# Reading an antibody interface on a phage tail assembly protein

A tryptophan on one helix of the phage tail assembly protein stands out at this site, with both chains of the starting antibody Fv gathered around it. The rest of the site spans helices, short strands and loops. All structures and rankings here are computed predictions, and none has been tested by experiment.

Target sequence: MNKNNQPAAPVVKLVTPMTRTGGDITEIAITSVLKQAGSLRGLKVYDVLTSSYDSLVILLPRVTSPALTSDEIARMDTWDFCQLANAVVDFLQPNSEPNQADTDATLSVAPLTK

Starting antibody: VH: QVQLQESGPGLVKPSETLSLTCTVSGFFINFRFWHWVRQAPGKGLEWLGVIFASGLTSYNTPFTSRLTISVDTSKNQFSLKLSSVTAADTAVYYCARQRFYYLDHWGQGTLVTVSS VL: EIVLTQSPDFQSVTPKEKVTITCRASQSVDDDLHWYQQKPDQSPKLLIKHASELASGIPSRFSGSGSGTDFTLTINSLEAEDAATYYCQQNSPRFTTFGQGTKLEIK

Modelled complex:
């Protein structure tokens, strides 16, 4: 009956649980709001994809469950911040598993400069 | 089309430093987790460590004193240095990309032999 | 450290048989248990992610099940090309571990 609730939303398991009234947060989900262009309003896609702190501190409250605050993001374990940054990138990028795209030749390196 | 390619010397003398580079093409290295995994001949997969492109690392416990993983975002590469090698470090070395919590892309692997 | 223990270490198999490989974790990993296939002289290839989800391009004769500590990889009607070594893997947020491997050979 819940086929509309696809379970593919990435869940980040925190190395360092965050304290809130009513209990610790141990996991944070990236929500499907991120698929909507409006979640990126006021942000440069380049800065989001390269995990700029200033961009992510604005984006993560919009797209996390439980919704994070900017103060919580500023105080979170750096490893957990990197996990959230990675989850955003994973969410926004198409699946590129080798079995789908093994026919293409190696392309030139396209380094990203901040 | 994401591709990872290991490179470096295939022969390293005992007590020296093993140095490998993984070149990533078709994907930007920024803000992902990148892994090194090795496999001694006839043995299983052994995880060495991981780097987030900002430079944050985690190493498998036996390697913490000898292993350095680093990233060069301008070259879209990440690297492995393993110091004070012995014959036990002879293995095929793989680089791999993390997606969520699994390794979705692997390099072809490069054999490194530690021998006089 | 979370230890992954596979069973069996080795199995000689006949084509068309159903083959079952197990992976047991020393602590719960929820559903974050992934399976890889490695053919001789090749890199590992992602087979199953999140315990039961087939990776893209993987034949439907492969399936995975389990959660928590006990996981199973099943090959329904083995083909000769499935002769390989199979590894389970988990990522406890900073440390990745692999099972010791299960080698399948054709009789």

Antibody residues are marked HC for heavy chain or LC for light chain, and unmarked residues belong to the target. Numbering runs sequentially along each chain, without an antibody numbering scheme. Each mutant is made from, and compared with, the best design so far, called the incumbent.

## 1. Two CDR-H1 phenylalanines

What follows from HC F to P at position 28 and HC F to L at position 31?

The mutant ranks about level with the incumbent, which stays. HC P28 gives up the phenylalanine's packing against A110, P111 and L112, while HC L31 only grazes L49, T50 and N86, much as its predecessor does. Hydrogen bonds elsewhere to Q83 and N99 also go, so these contacts may contribute little.

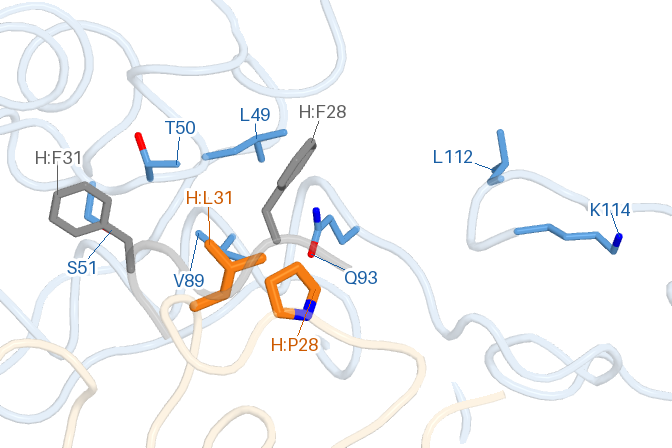
HC F to L at position 31 and F to P at position 28, with old side chains gray, new ones orange and target residues, including L49, T50 and L112, blue. Each close-up shows one of several predicted models, with close polar atoms joined by dashes; only those that persist from model to model count as bonds in the text.

## 2. A serine and an aspartate

How do HC S to I at position 58 and LC D to Y at position 30 fare?

They rank lower and are dropped. In CDR-H2, HC I58 rests against W79 as the serine does. In CDR-L1, LC Y30 removes an acid from beside the like-charged E27, but also loses a salt bridge to K13. That lost pairing is a plausible cost, although CDR-H3 contacts change too.

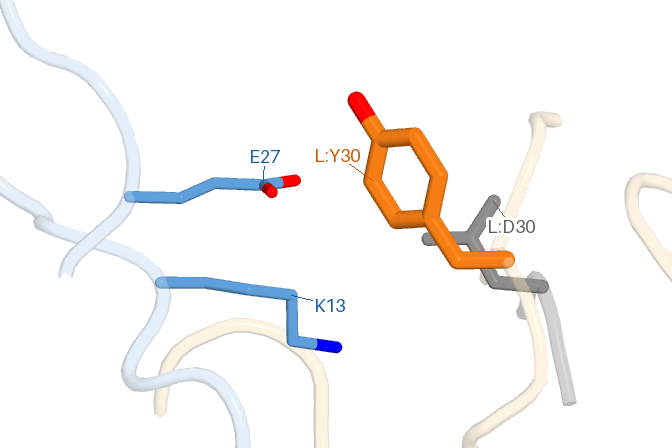
LC D to Y at position 30, with target K13 and E27.

## 3. Positions 27 and 31 in CDR-H1

What comes of HC F to N at position 27 and HC F to I at position 31?

This mutant ranks higher and becomes the incumbent. HC N27 lets go of the packing against Q93, while HC I31 settles against T50 where the ring only brushes several residues. A compact branched side chain may suit this helical patch, but either edit could be responsible.

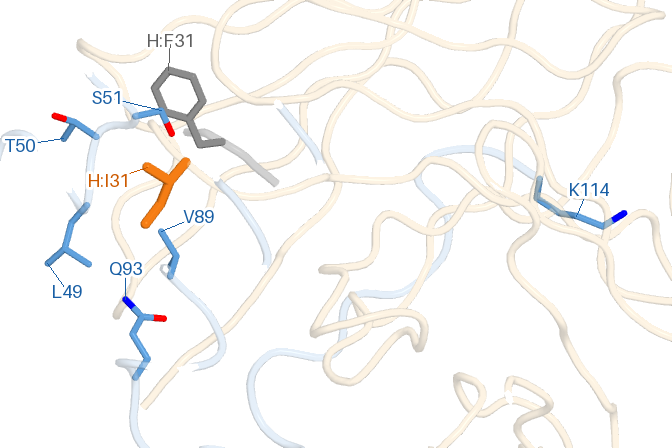
HC F to I at position 31, near target L49, T50, S51 and V89.

## 4. A valine and an arginine

Where do HC V to G at position 50 and HC R to Q at position 99 leave the design?

It ranks far lower, so neither edit is kept. Glycine has no side chain to continue the CDR-H2 valine's packing against W79. In CDR-H3, HC R99 hydrogen-bonds to the backbone of D90 and Q93, which the shorter, neutral glutamine scarcely reaches. Loosening two parts of the site at once probably explains the size of the fall.

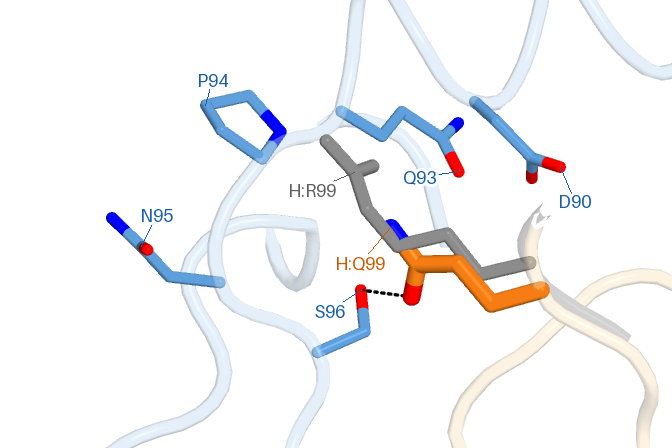
HC R to Q at position 99, with target D90, Q93 and N95.

## 5. A leucine and a glutamine

What is the effect of HC L to V at position 56 and HC Q to R at position 98?

The ranking hardly moves, and the incumbent remains. The shorter HC V56 in CDR-H2 keeps W79 and C82 but loses T78. In CDR-H3, HC R98 only skims the target, as the glutamine does. Elsewhere, a new hydrogen bond from HC Y101 to the V11 backbone may offset a lost salt bridge between LC D32 and K13.

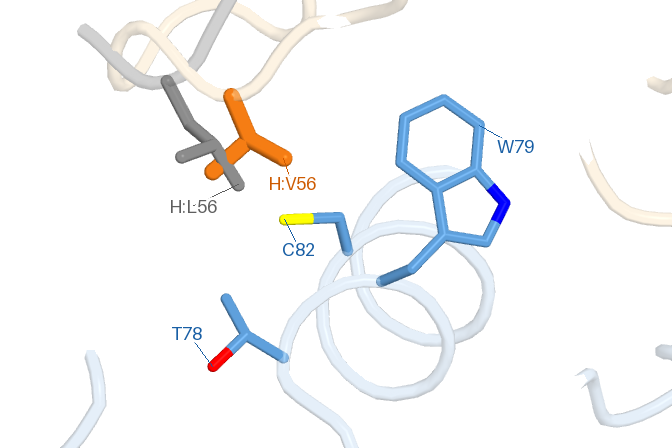
HC L to V at position 56, beside target T78, W79 and C82.

## 6. Two light-chain charges

How does the design respond to LC E to T at position 53 and LC R to Y at position 94?

It ranks lower, and both edits are discarded. LC position 53, in CDR-L2, has no lasting contact either way. In CDR-L3, LC Y94 retains packing against V15 and W79, but trades the arginine's salt bridge to D77 for hydrogen bonds to D80 and the W79 backbone. The pose shifts, and CDR-H3 loses backbone hydrogen bonds at D90 and Q93. The positive charge may help position the antibody.

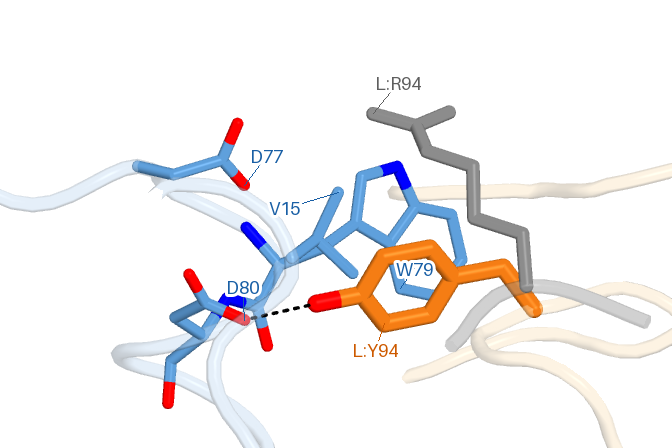
LC R to Y at position 94, with target V15, D77, W79 and D80.

## 7. Around target E97

What happens with HC D to Y at position 104 and LC K to V at position 49?

The pair ranks lower and is set aside. In CDR-H3, HC Y104 reaches E97, P98 and the S96 backbone, where aspartate merely grazes P98. However, the framework valine cannot replace the salt bridge from LC K49 to E97. The antibody moves and sheds existing hydrogen bonds to S96 and E97, suggesting that added packing does not make up for this polar network.

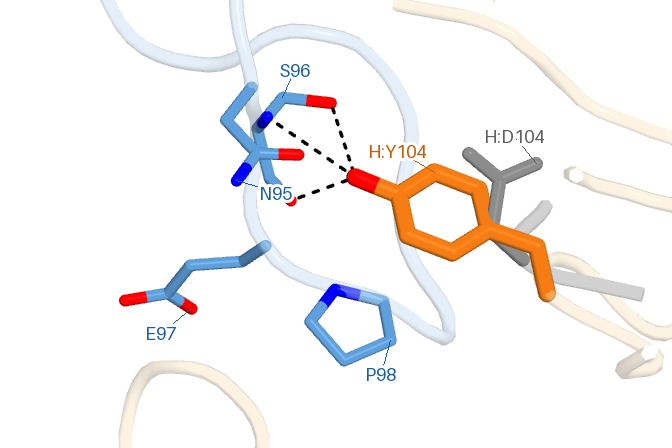
HC D to Y at position 104, along target N95, S96, E97 and P98.

## 8. Around target W79

How do HC F to I at position 33 and HC V to Y at position 50 compare with the incumbent?

They rank lower, leaving it in place. HC F33 in CDR-H1 spans W79, C82, Q83 and N86, whereas isoleucine reaches only N86. HC Y50 still meets W79, but the pose changes and contacts with T50 and T78 disappear. Reduced coverage of the helix, crowding by the tyrosine, or both could be the cause.

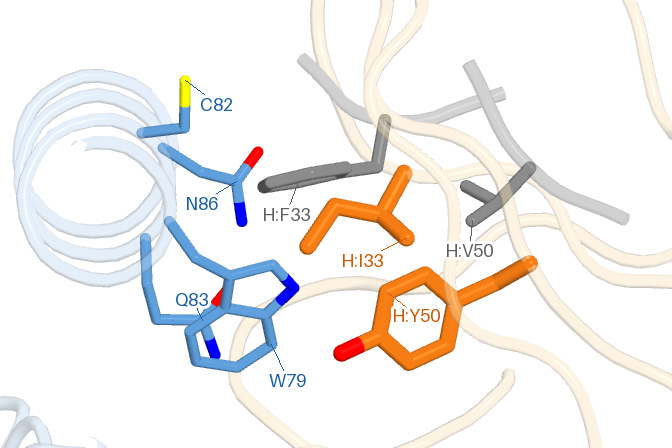
HC F to I at position 33 and V to Y at position 50, with target W79, C82, Q83 and N86.

## 9. A phenylalanine and an arginine

What do HC F to W at position 33 and HC R to H at position 97 bring?

The result ranks lower and is not carried forward. HC W33 preserves the helix packing and adds a hydrogen bond to Q83, but the shorter HC H97 in CDR-H3 loses the arginine's bond to S96. Nearby, HC R99 gains a salt bridge to D90 while backbone hydrogen bonds at D90 and Q93 vanish. This rearrangement may outweigh anything the larger ring offers.

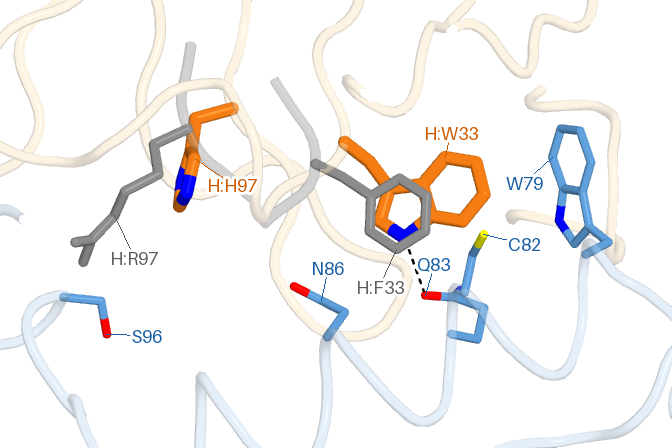
HC F to W at position 33 and R to H at position 97, with target W79, Q83, N86 and S96.

## 10. CDR-H2 and CDR-L3

Where does a mutant with HC F to D at position 52 and LC R to Y at position 94 rank?

It ranks far lower, and the incumbent stands. Beforehand, HC F52 lies against C82, and LC R94 touches V15 and W79 while pairing with D77. The mutant cannot be placed reliably on the target, so its contacts offer no explanation. Putting a charge where a nonpolar ring packs could be costly.

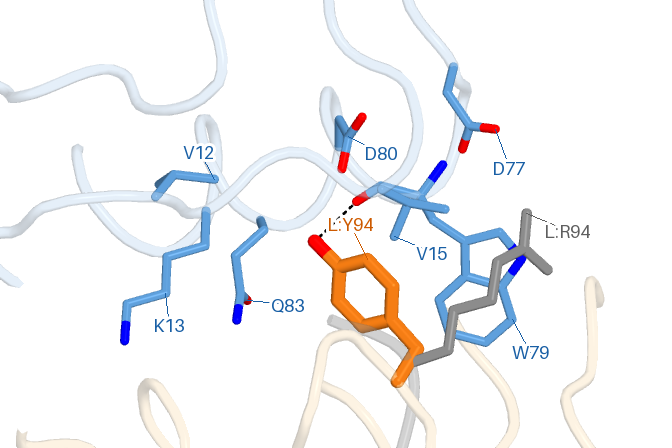
LC R to Y at position 94, shown with target V15, D77, W79 and Q83.

## 11. An isoleucine and a tyrosine

What changes with HC I to L at position 31 and HC Y to H at position 101?

The rank stays about the same, so neither edit is adopted. HC L31 packs against L49, S51 and V89 instead of T50. In CDR-H3, HC H101 exchanges a hydrogen bond to Q83 for one to the V11 backbone, plus packing against P10. Both positions seem able to find alternative partners.

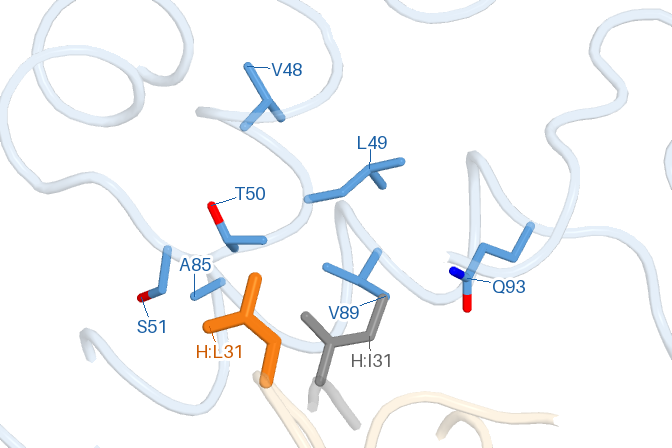
HC I to L at position 31, among target L49, T50, S51 and V89.

## 12. CDR-H3 and CDR-L3

How do HC R to K at position 99 and LC P to G at position 93 turn out?

They roughly tie with the incumbent, which is retained. HC K99 replaces hydrogen bonds to the D90 and Q93 backbone with packing and a salt bridge at D90. LC G93 loses the proline's backbone bond to W79 and most of its contact with V15. Unlike the glutamine in mutant 4, lysine keeps a long, positive side chain, which may be what this position needs.

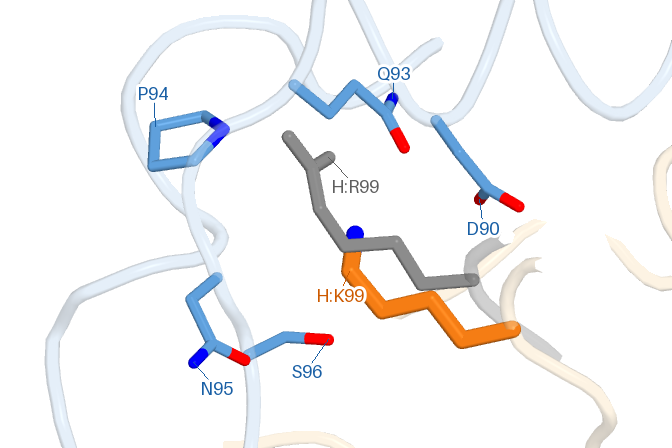
HC R to K at position 99, near target D90, Q93 and N95.

## 13. A serine and an arginine

What results from HC S to M at position 54 and LC R to F at position 94?

This mutant ranks far lower and is dropped. Neither residue at HC position 54, in CDR-H2, holds a contact. LC F94 still lies against V15 and W79 but has no charge for D77, nor tyrosine's hydroxyl for hydrogen bonding. The pose shifts and HC S58 leaves W79. Lost polar contact is a likely contributor, though the methionine may also matter.

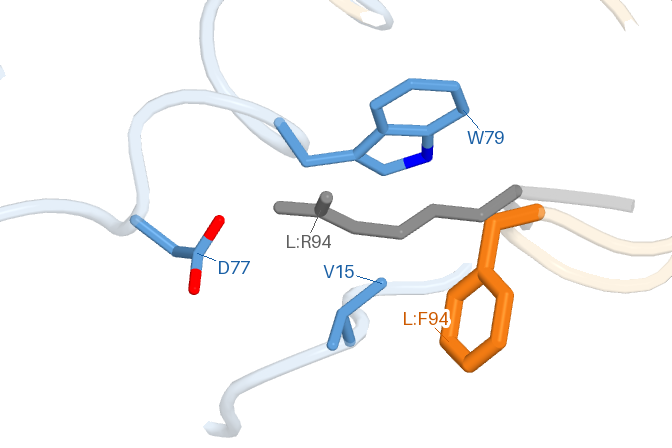
LC R to F at position 94, with target V15, D77 and W79.

## 14. Two tyrosines

What is the outcome of HC F to Y at position 100 and LC R to Y at position 94?

Together they rank lower, and the incumbent is unchanged. In CDR-H3, HC Y100 keeps the contacts with P10 and D90 and adds a backbone hydrogen bond to Q83. LC Y94 gains Q83 packing and a bond to the W79 backbone. The D77 salt bridge goes, however, as does the bond from LC P93 to W79, and these losses may dominate.

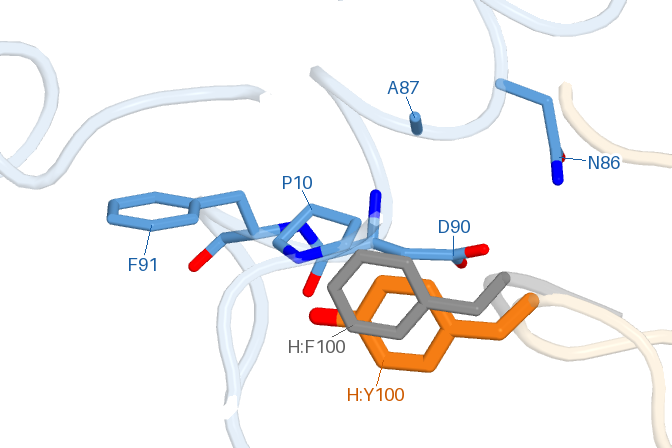
HC F to Y at position 100, with target P10, N86, D90 and F91.

## 15. A serine and a phenylalanine

How does HC S to T at position 54 fare alongside HC F to Y at position 100?

The combination ranks higher and takes over as incumbent. HC T54, like the serine, makes no lasting contact. HC Y100 keeps P10 and D90, adds packing against A9, and hydrogen-bonds to the backbone of D90 and F91. Its hydroxyl is a plausible source of the gain, which would point to the light-chain edit as the burden in mutant 14, but an indirect effect of threonine remains possible.

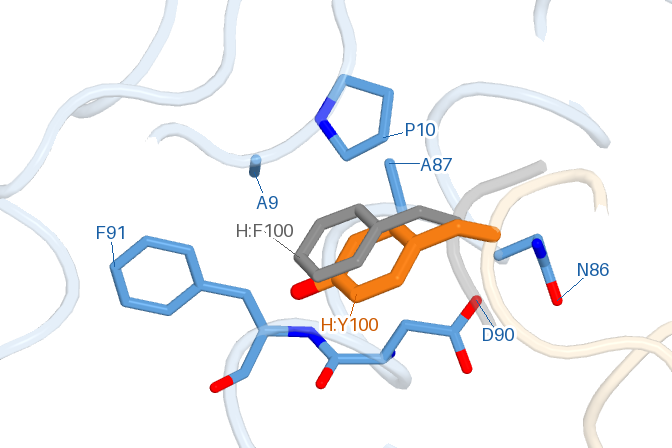
HC F to Y at position 100, with target A9, P10, D90 and F91.

## 16. An asparagine and a serine

What follows from HC N to F at position 27 and LC S to Y at position 92?

The mutant ranks about even with the incumbent and does not replace it. The restored HC F27 packs against Q93 and V109, where asparagine only brushes Q93. In CDR-L3, LC Y92 reaches K13, which serine does not. HC Y101 meanwhile loses its P10 packing and Q83 hydrogen bond, so gains and losses may cancel.

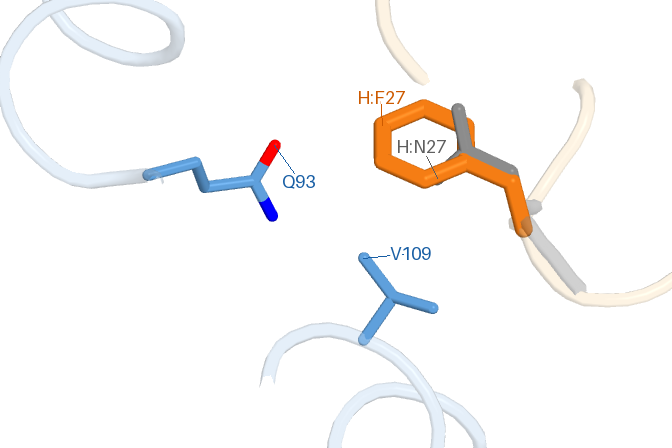
HC N to F at position 27, beside target Q93 and V109.

## 17. A leucine and a serine

What comes of HC L to V at position 56 and LC S to Y at position 92?

This pair ranks higher, and both edits are kept. HC V56 packs against W79 and C82 in place of T78 and W79. Where serine has no stable contact, LC Y92 lies against K13 and hydrogen-bonds to the L14 backbone. HC N30 also gains a bond to Y46 and HC I31 reaches L49, while LC R94 leaves V15. Each edit appears earlier in a tied mutant with another partner, so the benefit may depend on context.

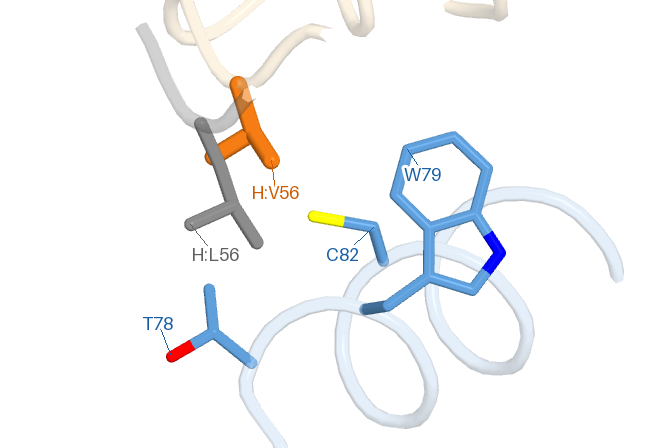
HC L to V at position 56, with target T78, W79 and C82.

## The resulting design and what the target wants

Mutant 17 is the best overall, ranking far higher than the start with a confidently predicted interface. It carries HC N27, HC I31, HC T54, HC V56, HC Y100 and LC Y92.

Final antibody: VH: QVQLQESGPGLVKPSETLSLTCTVSGNFINIRFWHWVRQAPGKGLEWLGVIFATGVTSYNTPFTSRLTISVDTSKNQFSLKLSSVTAADTAVYYCARQRYYYLDHWGQGTLVTVSS VL: EIVLTQSPDFQSVTPKEKVTITCRASQSVDDDLHWYQQKPDQSPKLLIKHASELASGIPSRFSGSGSGTDFTLTINSLEAEDAATYYCQQNYPRFTTFGQGTKLEIK

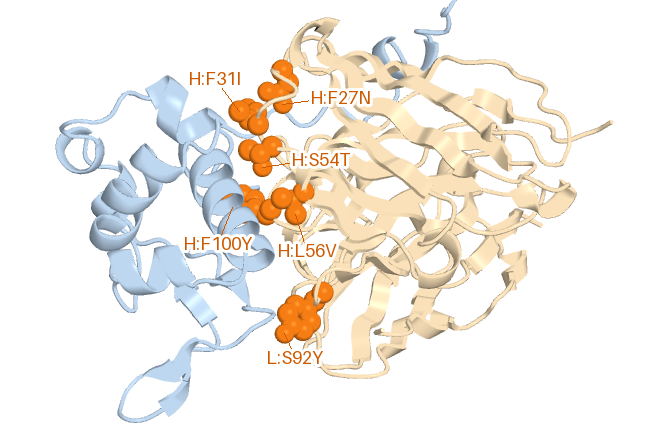
The whole final complex, with the target pale blue, the antibody pale orange and side chains that differ from the start as orange spheres.

Because the edits come in pairs, preferences at single positions are inferences. The predictions favor close nonpolar packing on the helix bearing W79 and C82, with phenylalanines at HC positions 33 and 52 and modest aliphatic side chains at HC positions 50 and 56. Isoleucine or leucine at HC position 31 suits the patch around L49.

Around that core, they favor positive side chains facing acids: HC R32 and an arginine or lysine at HC position 99 for D90, and LC K49 for E97, with HC R97 bonding to neighboring S96. Tyrosines at HC position 100 and LC position 92 combine packing with hydrogen bonds to the target backbone.

The predictions argue against aromatic replacements for LC R94. Every such mutant ranks lower, although the final model lacks the D77 salt bridge, so that pairing may not be the whole reason. They also disfavor mutants that strip packing from the W79 helix, put an acid beside C82, or replace LC D30 or LC K49 with uncharged residues, even when new contacts form elsewhere.